# Reading a minibinder's interface with a Nocardia DUF6301 protein

The target is a DUF6301 family protein from Nocardia, possibly a single domain of it.

Target sequence: MYADIEGAVRLVRHAAEFEWTWSESDLRDFSLRVNWRLEFIQDGAAKLVTDFAVNRRDARVFLFHSRIEYISAPVSDVIVPKGRDVADQALWRFRDLGSALSEGLGMPYQVREFSSGDEIFWKLSKVVVALMRSSRAVHMFIYSPQRWELDEEMRRQDAETQELYEEE

Starting 66-residue minibinder: MDIEELEEKFIQGKMDVSDFMKELKGLSPDEQLEILRDLAKELDDKKMAEKVFQIINQIEDDKAAQ

Structure prediction before any mutation:
């Protein structure tokens, strides 16, 4: 499994510098900045072709009411057959990418570990950058701050609800 | 059965996404994608719209693996 570490670092640099409005119109200007090809924009989704040296180069955008919620793209090869070897490679590539991104961005804002995968978040002034490992690949996510804050609020509310049940 | 009737039920929240996908099971991946992309235009619930987005991505991933 190969990871395009230099590509991931370039993407993060561009995302941090970009003047986001988080409207879907940003996708055209951002694609030009990062040298990606905008394939389509439709309600609920957009798709771009990345310049990463990996076997899948489709970046996917969740749009809701013409606003960007997040952009996701593989920064490693995606290996379809599951296996322990593939999962181990995904973990090694995740660690390599996490180290390289932390060198450029500083300490992560948050690290989450699950049985199904790991997540690292860096909170920047205009974006939240995430690195997410599955058993088959490593993806980078670029979140709008509004989507990030909503997700954090929902997690906080869920934790409070669970605590109430446990105290009864 | 009638796709238009299924779409209305789904938009109204009377059918979950798992049951909706069962009704599409006989269609080709391209036909499924067309229906799901059109549905995404009509959804006002962000959580449901995100589920549809993720299903579209999964169908596209499965096509790329063939």
């Amino acid at each position: 499994m190969y990871a395009d570490i230099e590509g991931a670092v370039r993407l993060v640099r561009h995302a941090a510098e970009f003047e986001w409005t988080w409207s879907e119109s940003d996708l055209r200007d951002f694609s030009l900045r990062v040298n990606w090809r905008l394939e389509f924009i439709q309600d609920g989704a957009a798709k771009l072709v990345t310049d990463f040296a990996v076997n899948r180069r489709d970046a996917r955008v969740f749009l809701f009411h013409s606003r960007i919620e997040y952009i996701s793209a593989p920064v490693s090869d995606v290996i379809v057959p599951k296996g322990r070897d593939v999962a181990d490679q995904a973990l090694w590539r995740f660690r390599d990418l996490g180290s390289a991104l932390s060198e450029g961005l500083g300490m992560p804002y948050q690290v989450r570990e699950f049985s199904s995968g790991d997540e690292i978040f860096w909170k920047l002034s205009k974006v939240v950058v995430a690195l997410m490992r599955s058993s088959r690949a490593v993806h980078m996510f670029i979140y709008s701050p509004q989507r990030w804050e909503l997700d954090e609020e929902m997690r906080r509310q869920d934790a409070e609800t669970q605590e109430l049940y446990e105290e009864e | 059965m009638d796709i238009e009737e299924l779409e209305e039920k789904f938009i109204q929240g009377k059918m979950d996404v798992s049951d909706f996908m069962k009704e599409l099971k006989g269609l080709s991946p391209d036909e499924q994608l067309e229906i799901l992309r059109d549905l995404a235009k009509e959804l006002d619930d962000k959580k449901m719209a995100e589920k549809v987005f993720q299903i579209i991505n999964q169908i596209e991933d499965d096509k790329a693996a063939q």

The target's site is built from strands carrying Ala45, Arg60, Phe62, Phe64, Glu69 and Tyr70, bordered by loops and a helix bearing Arg147. The binder meets it mainly with its fourth helix. The effect of each sequence change is inferred from modelling, so structures and outcomes alike are computed rather than measured.

Each variant is built on the current lead, initially the starting design. All replacements are in the binder.

## Glu50Met and Phe53Trp

What do Glu50Met and Phe53Trp do to affinity?

Result: They lower predicted affinity sharply, leaving no reliable pose. In the current lead's fourth helix, Glu50 hydrogen-bonds to target Tyr70 and forms a salt bridge with target Arg147, while Phe53 lies against target Ala45, Arg60, Val61, Phe62 and Tyr70. Methionine has no charge and tryptophan is bulkier, so either could be responsible.

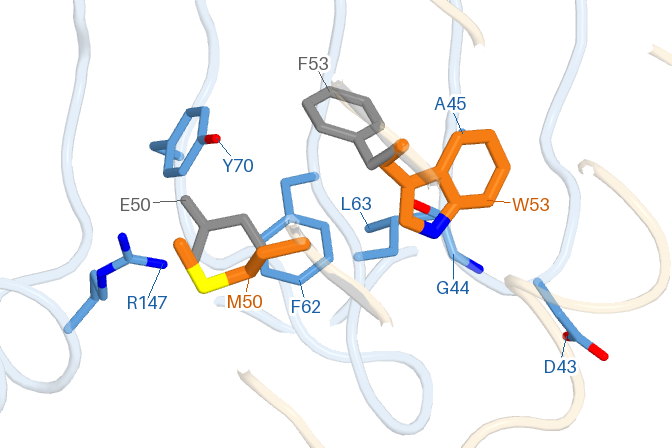
Glu50Met and Phe53Trp, overlaid on the earlier pose near target Phe62, Tyr70 and Arg147, with old side chains gray, new ones orange and target residues blue. Here and below, any dashes link polar atoms that lie close in one sampled model; the description keeps to bonds found in a majority of the models.

## Glu8Gln and Lys46Leu

Would Glu8Gln and Lys46Leu help or hurt?

Result: Neither, according to the prediction. Position 8, in the first helix, makes no lasting target contact. In the fourth helix, Leu46 rests on target Phe62, Phe64 and Glu69 as lysine does, but gives up the salt bridge to Glu69, which therefore seems dispensable.

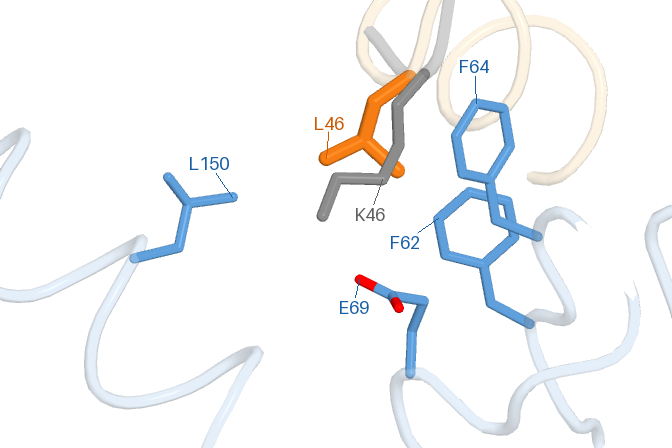
Lys46Leu beside target Phe62, Phe64 and Glu69.

## Arg37Ser and Glu50Leu

How do Arg37Ser and Glu50Leu alter the interaction?

Result: The predicted interaction is greatly diminished, with no dependable pose. Arg37, in the third helix, only grazes target Phe40 and Gln42. The likelier cause is Leu50, which cannot reproduce glutamate's polar bonds.

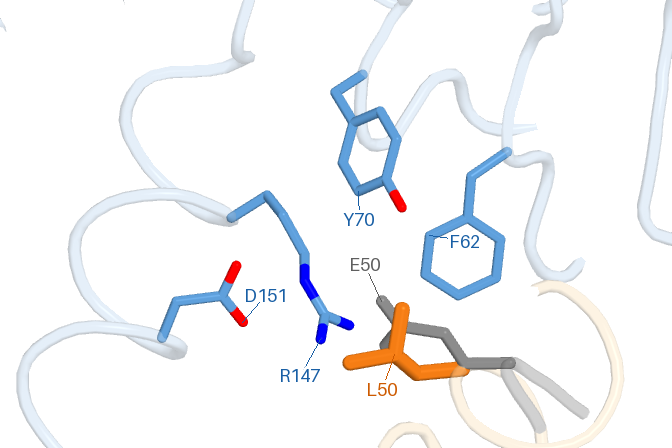
Glu50Leu with target Phe62, Tyr70 and Arg147.

## Phe53Met, Gln54Asp and Ala64Leu

Would Phe53Met, Gln54Asp and Ala64Leu hurt binding?

Result: Yes, they are predicted to hurt badly. Met53 still touches target Ala45 and Phe62 but loses Arg60, Val61 and Tyr70, suggesting that a flexible chain cannot stand in for the flat ring. Binder Asn57 also loses its backbone hydrogen bond with target Arg60, and binder Asp38 sits near the like-charged target Asp43. Position 54 still just brushes target Tyr70, while Leu64 gains packing against target Arg56.

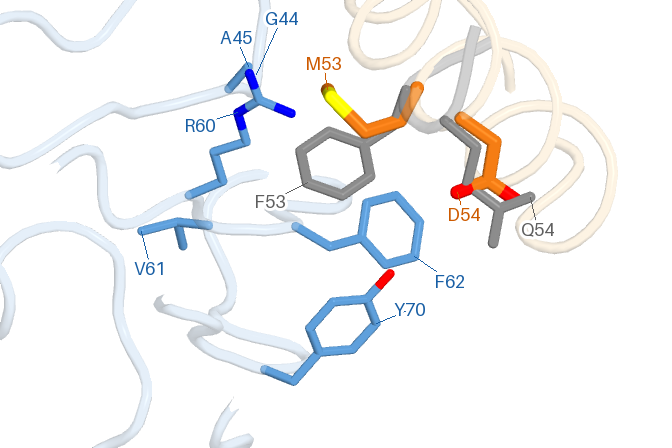
Phe53Met and Gln54Asp near target Ala45, Arg60, Phe62 and Tyr70.

## Arg37Ala, Lys46Arg and Glu50Ile

What do Arg37Ala, Lys46Arg and Glu50Ile do to affinity?

Result: Predicted affinity falls steeply, and the pose is uncertain. Ala37 removes a marginal contact, and Arg46 preserves the positive charge. Suspicion falls on Ile50, another nonpolar side chain unable to pair with target Arg147.

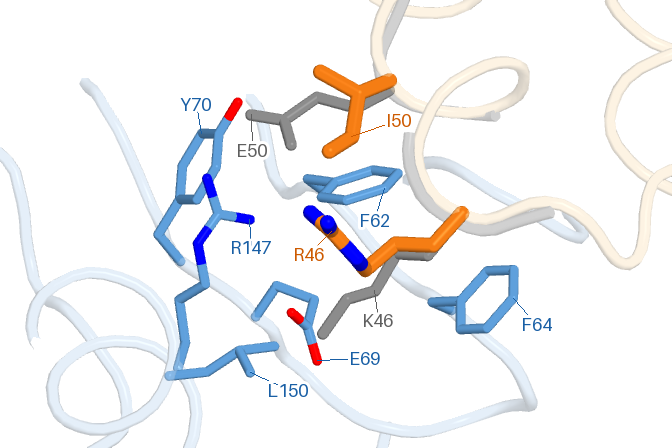
Lys46Arg and Glu50Ile, overlaid on the earlier pose near target Phe62, Glu69, Tyr70 and Arg147.

## Lys41Thr and Asp45Tyr

Would Lys41Thr and Asp45Tyr help or hurt?

Result: They hurt greatly in the prediction, which gives no trustworthy pose. Lys41, in the third helix, leans on target Asp43, and Asp45, in the following loop, skims target Phe64. These modest contacts do not explain so large a loss.

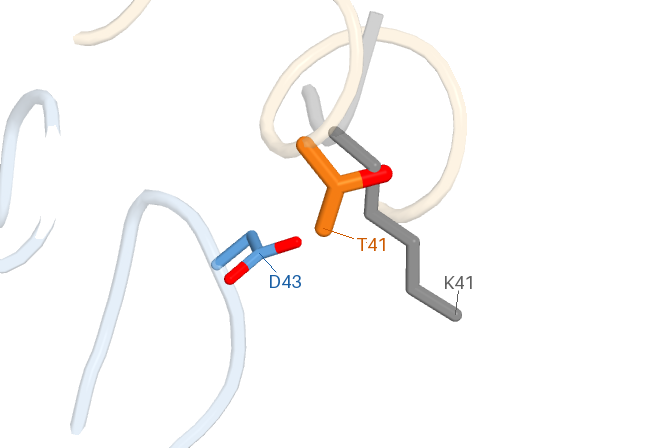
Lys41Thr, overlaid on the earlier pose beside target Asp43.

## Arg37Gln, Glu50Leu and Asn57Val

How do Arg37Gln, Glu50Leu and Asn57Val alter the interaction?

Result: The modelled interaction is much weaker, with no settled pose. Besides changing the peripheral position 37, this variant again removes Glu50's polar bonds. It also puts valine, a poor helix former, where Asn57 meets target Arg60, so the causes cannot be separated.

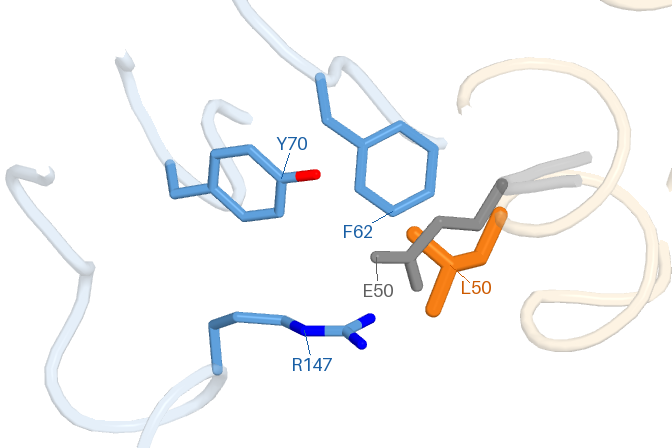
Glu50Leu among target Phe62, Tyr70 and Arg147.

## Lys46Arg, Gln54Asn and Ile56Arg

Would Lys46Arg, Gln54Asn and Ile56Arg hurt binding?

Result: No, they are predicted to help, and this variant becomes the current lead. Arg46 keeps lysine's packing and salt bridge, and Asn54 stays marginal. Where Ile56 has no stable contact, arginine reaches from the fourth helix to hydrogen-bond with the backbone of target Gln42 and Asp43, a plausible source of the gain.

Elsewhere, binder Ala40 now meets target Asp43, and binder Asp44 hydrogen-bonds to target His65. Binder Asn57 loses its bond to target Arg60, Glu60 its salt bridge to target Lys47, and Ala65 its contact with target Val80.

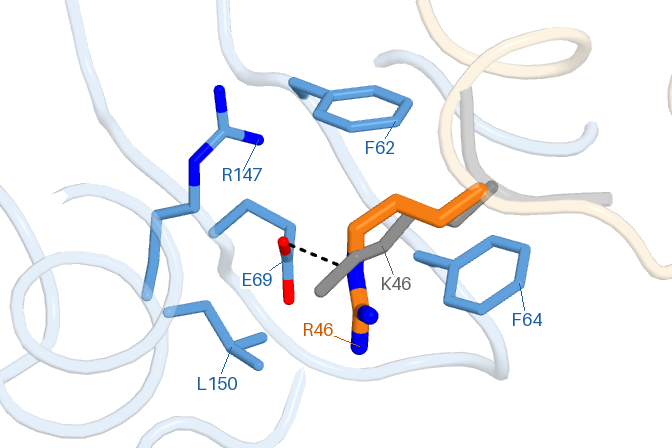
Lys46Arg beside target Phe62, Phe64 and Glu69.

## Arg37Asn and Phe53Ile

What do Arg37Asn and Phe53Ile do to affinity?

Result: They lower predicted affinity substantially. Ile53 touches target Gly44, Ala45 and Phe62 but, like methionine, misses Arg60, Val61 and Tyr70, again suggesting that the ring matters. Asn37 largely gives up arginine's packing on target Gln42. An added salt bridge from binder Asp61 to target Arg56 does not compensate.

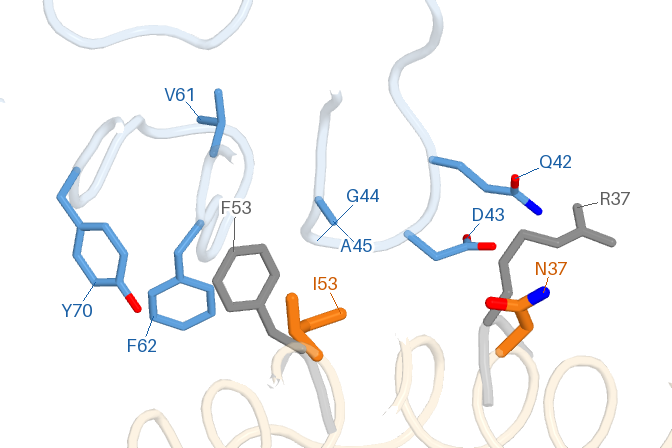
Arg37Asn and Phe53Ile near target Gln42, Ala45, Phe62 and Tyr70.

## Ala49Leu, Glu50Tyr and Arg56Gln

Would Ala49Leu, Glu50Tyr and Arg56Gln help or hurt?

Result: They are predicted to hurt. Leu49 adds target Gly44 to alanine's contacts with Phe62 and Phe64. Tyr50 keeps the hydrogen bond to target Tyr70 but loses the Arg147 salt bridge, and the shorter Gln56 loses arginine's bonds to the target backbone. Either loss could outweigh the extra packing.

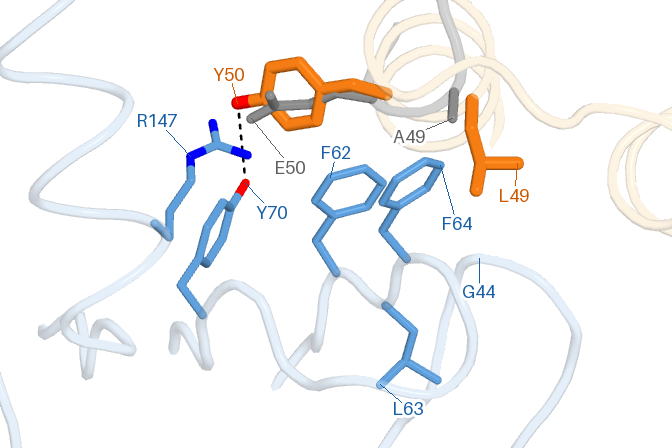
Ala49Leu and Glu50Tyr with target Phe62, Phe64, Tyr70 and Arg147.

## Leu24Ile, Arg46Leu and Lys63Arg

How do Leu24Ile, Arg46Leu and Lys63Arg alter the interaction?

Result: The predicted interaction is essentially unaltered. Positions 24 and 63 have no persistent target contact. Leu46 again keeps the packing without the salt bridge to target Glu69. Polar bonds from binder Asn57, Glu60 and Asp61 reappear and may offset that loss.

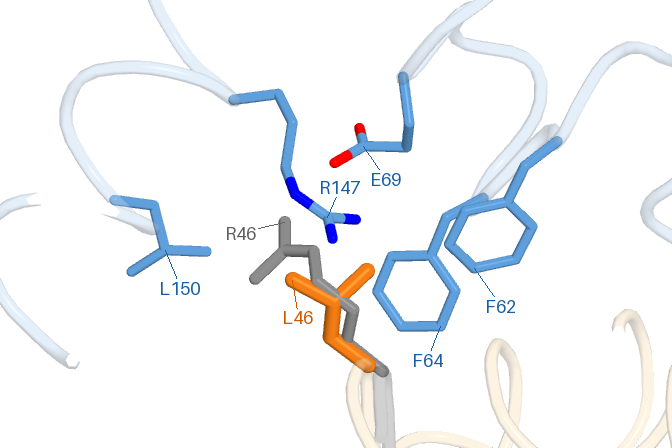
Arg46Leu beside target Phe62, Phe64 and Glu69.

## Arg37His and Glu50Tyr

Would Arg37His and Glu50Tyr hurt binding?

Result: Yes, the predicted loss is large. His37 still lies against target Gln42, but Tyr50 now makes neither of glutamate's polar bonds. Binder Arg46 also loses target Phe62, and binder Arg56 its bond to target Gln42, although Asn57 regains its bond to target Arg60. Packing alone seems insufficient at position 50.

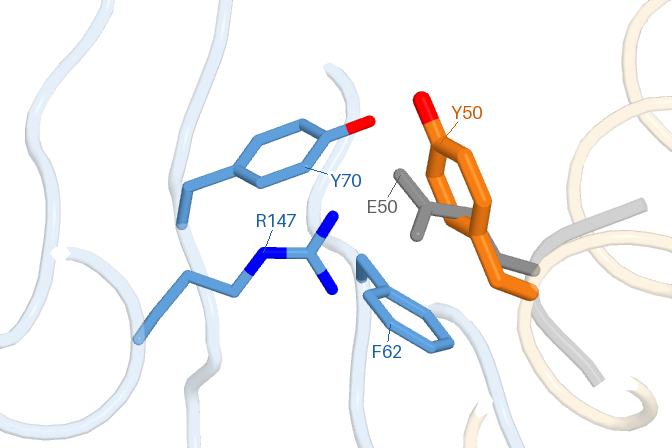
Glu50Tyr with target Phe62, Tyr70 and Arg147.

## Arg56Met and Asp61Ser

What do Arg56Met and Asp61Ser do to affinity?

Result: They lower predicted affinity. Met56 cannot donate arginine's hydrogen bonds and only grazes target Ala45. Further along the helix, Ser61 avoids the nearby negative charge of target Asp58 but forfeits a salt bridge with target Arg60. Binder Ala40 also leaves target Asp43. Both replacements may contribute.

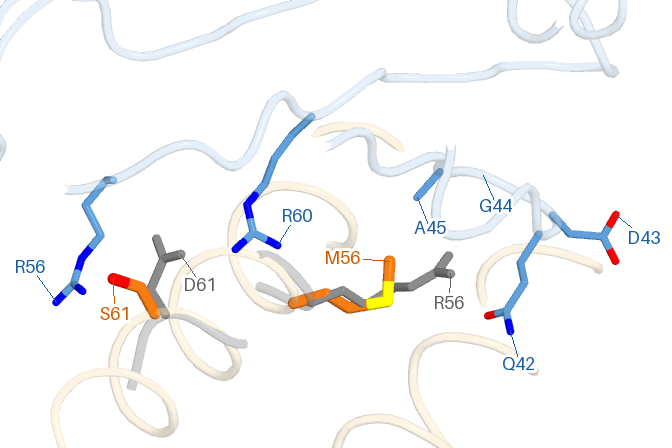
Arg56Met and Asp61Ser near target Gln42, Asp43 and Arg60.

## Arg37Gly and Ile55Ala

Would Arg37Gly and Ile55Ala help or hurt?

Result: They help in the prediction, and this variant becomes the current lead. Gly37 trades packing on target Gln42 for a faint contact with Asp43, while position 55 stays clear of the target. Binder Lys47 now meets target Met154, and Asn57 recovers its bond to target Arg60. Binder Arg56 loses its bond to target Gln42 but keeps that to Asp43. The smaller side chains may let the helices settle differently, though the contacts give no clear cause.

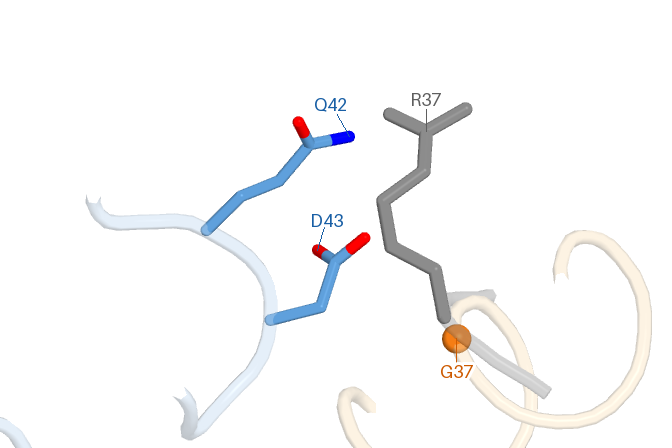
Arg37Gly beside target Gln42 and Asp43.

## Glu8Gln, Arg46Leu and Lys47Arg

How do Glu8Gln, Arg46Leu and Lys47Arg alter the interaction?

Result: They leave the predicted interaction about the same. Gln8 stays out of contact, and Arg47 rests on target Met154 as lysine does. Leu46 loses the Glu69 salt bridge and a contact with target Leu150, but still covers target Phe62 and Phe64, which appears to be enough.

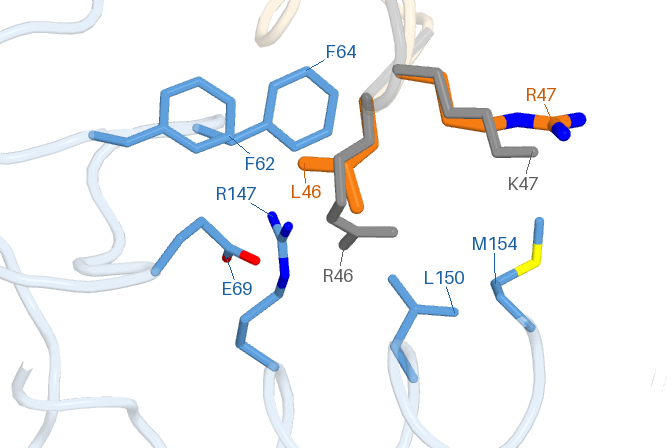
Arg46Leu and Lys47Arg near target Phe62, Phe64, Leu150 and Met154.

## Lys41Asn, Leu43Thr and Arg46Tyr

Would Lys41Asn, Leu43Thr and Arg46Tyr hurt binding?

Result: No, little effect is predicted. Asn41 exchanges a salt bridge with target Asp43 for a hydrogen bond, and Thr43, in the binder's loop, drops a faint contact with target Phe64. Tyr46 keeps arginine's packing and replaces its salt bridge with hydrogen bonds to target Glu69 and Arg147. These look like even trades.

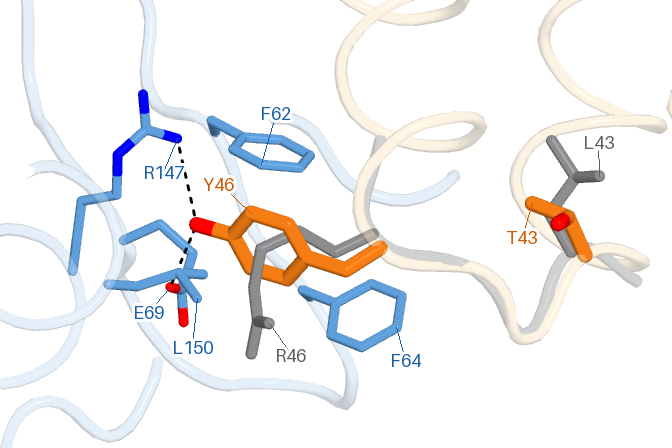
Leu43Thr and Arg46Tyr near target Phe62, Phe64, Glu69 and Arg147.

## The final design

The best design overall carries Arg37Gly, Lys46Arg, Gln54Asn, Ile55Ala and Ile56Arg. It is predicted to bind better than the start, with a confidently modelled interface.

Final sequence: MDIEELEEKFIQGKMDVSDFMKELKGLSPDEQLEILGDLAKELDDRKMAEKVFNARNQIEDDKAAQ

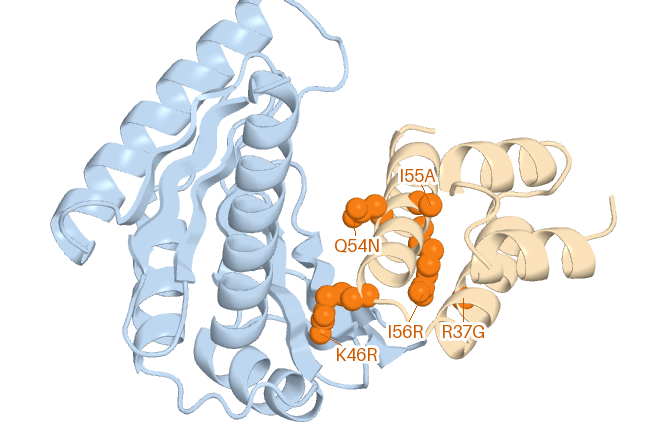
The final complex, with the target pale blue, the binder pale orange and side chains that differ from the start as orange spheres.

## What this target wants

The predictions favor a helix carrying glutamate at position 50, bonded to target Tyr70 and Arg147, and phenylalanine at 53, spread over the strands around target Phe62. Arginine at 56 is favored for reaching the backbone of target Asp43, with Asn57 and Asp61 retained beside target Arg60.

Position 46 seems to need packing on target Phe62 and Phe64 more than charge, accepting lysine, arginine, leucine or tyrosine. Lysine or asparagine at 41 suits target Asp43, and small residues at 37 and 55 are favored as a pair.

The predictions argue against uncharged residues at 50, methionine, isoleucine or tryptophan at 53, glutamine or methionine at 56, and Lys41Thr combined with Asp45Tyr. Because no replacement is tried alone, each preference remains an inference.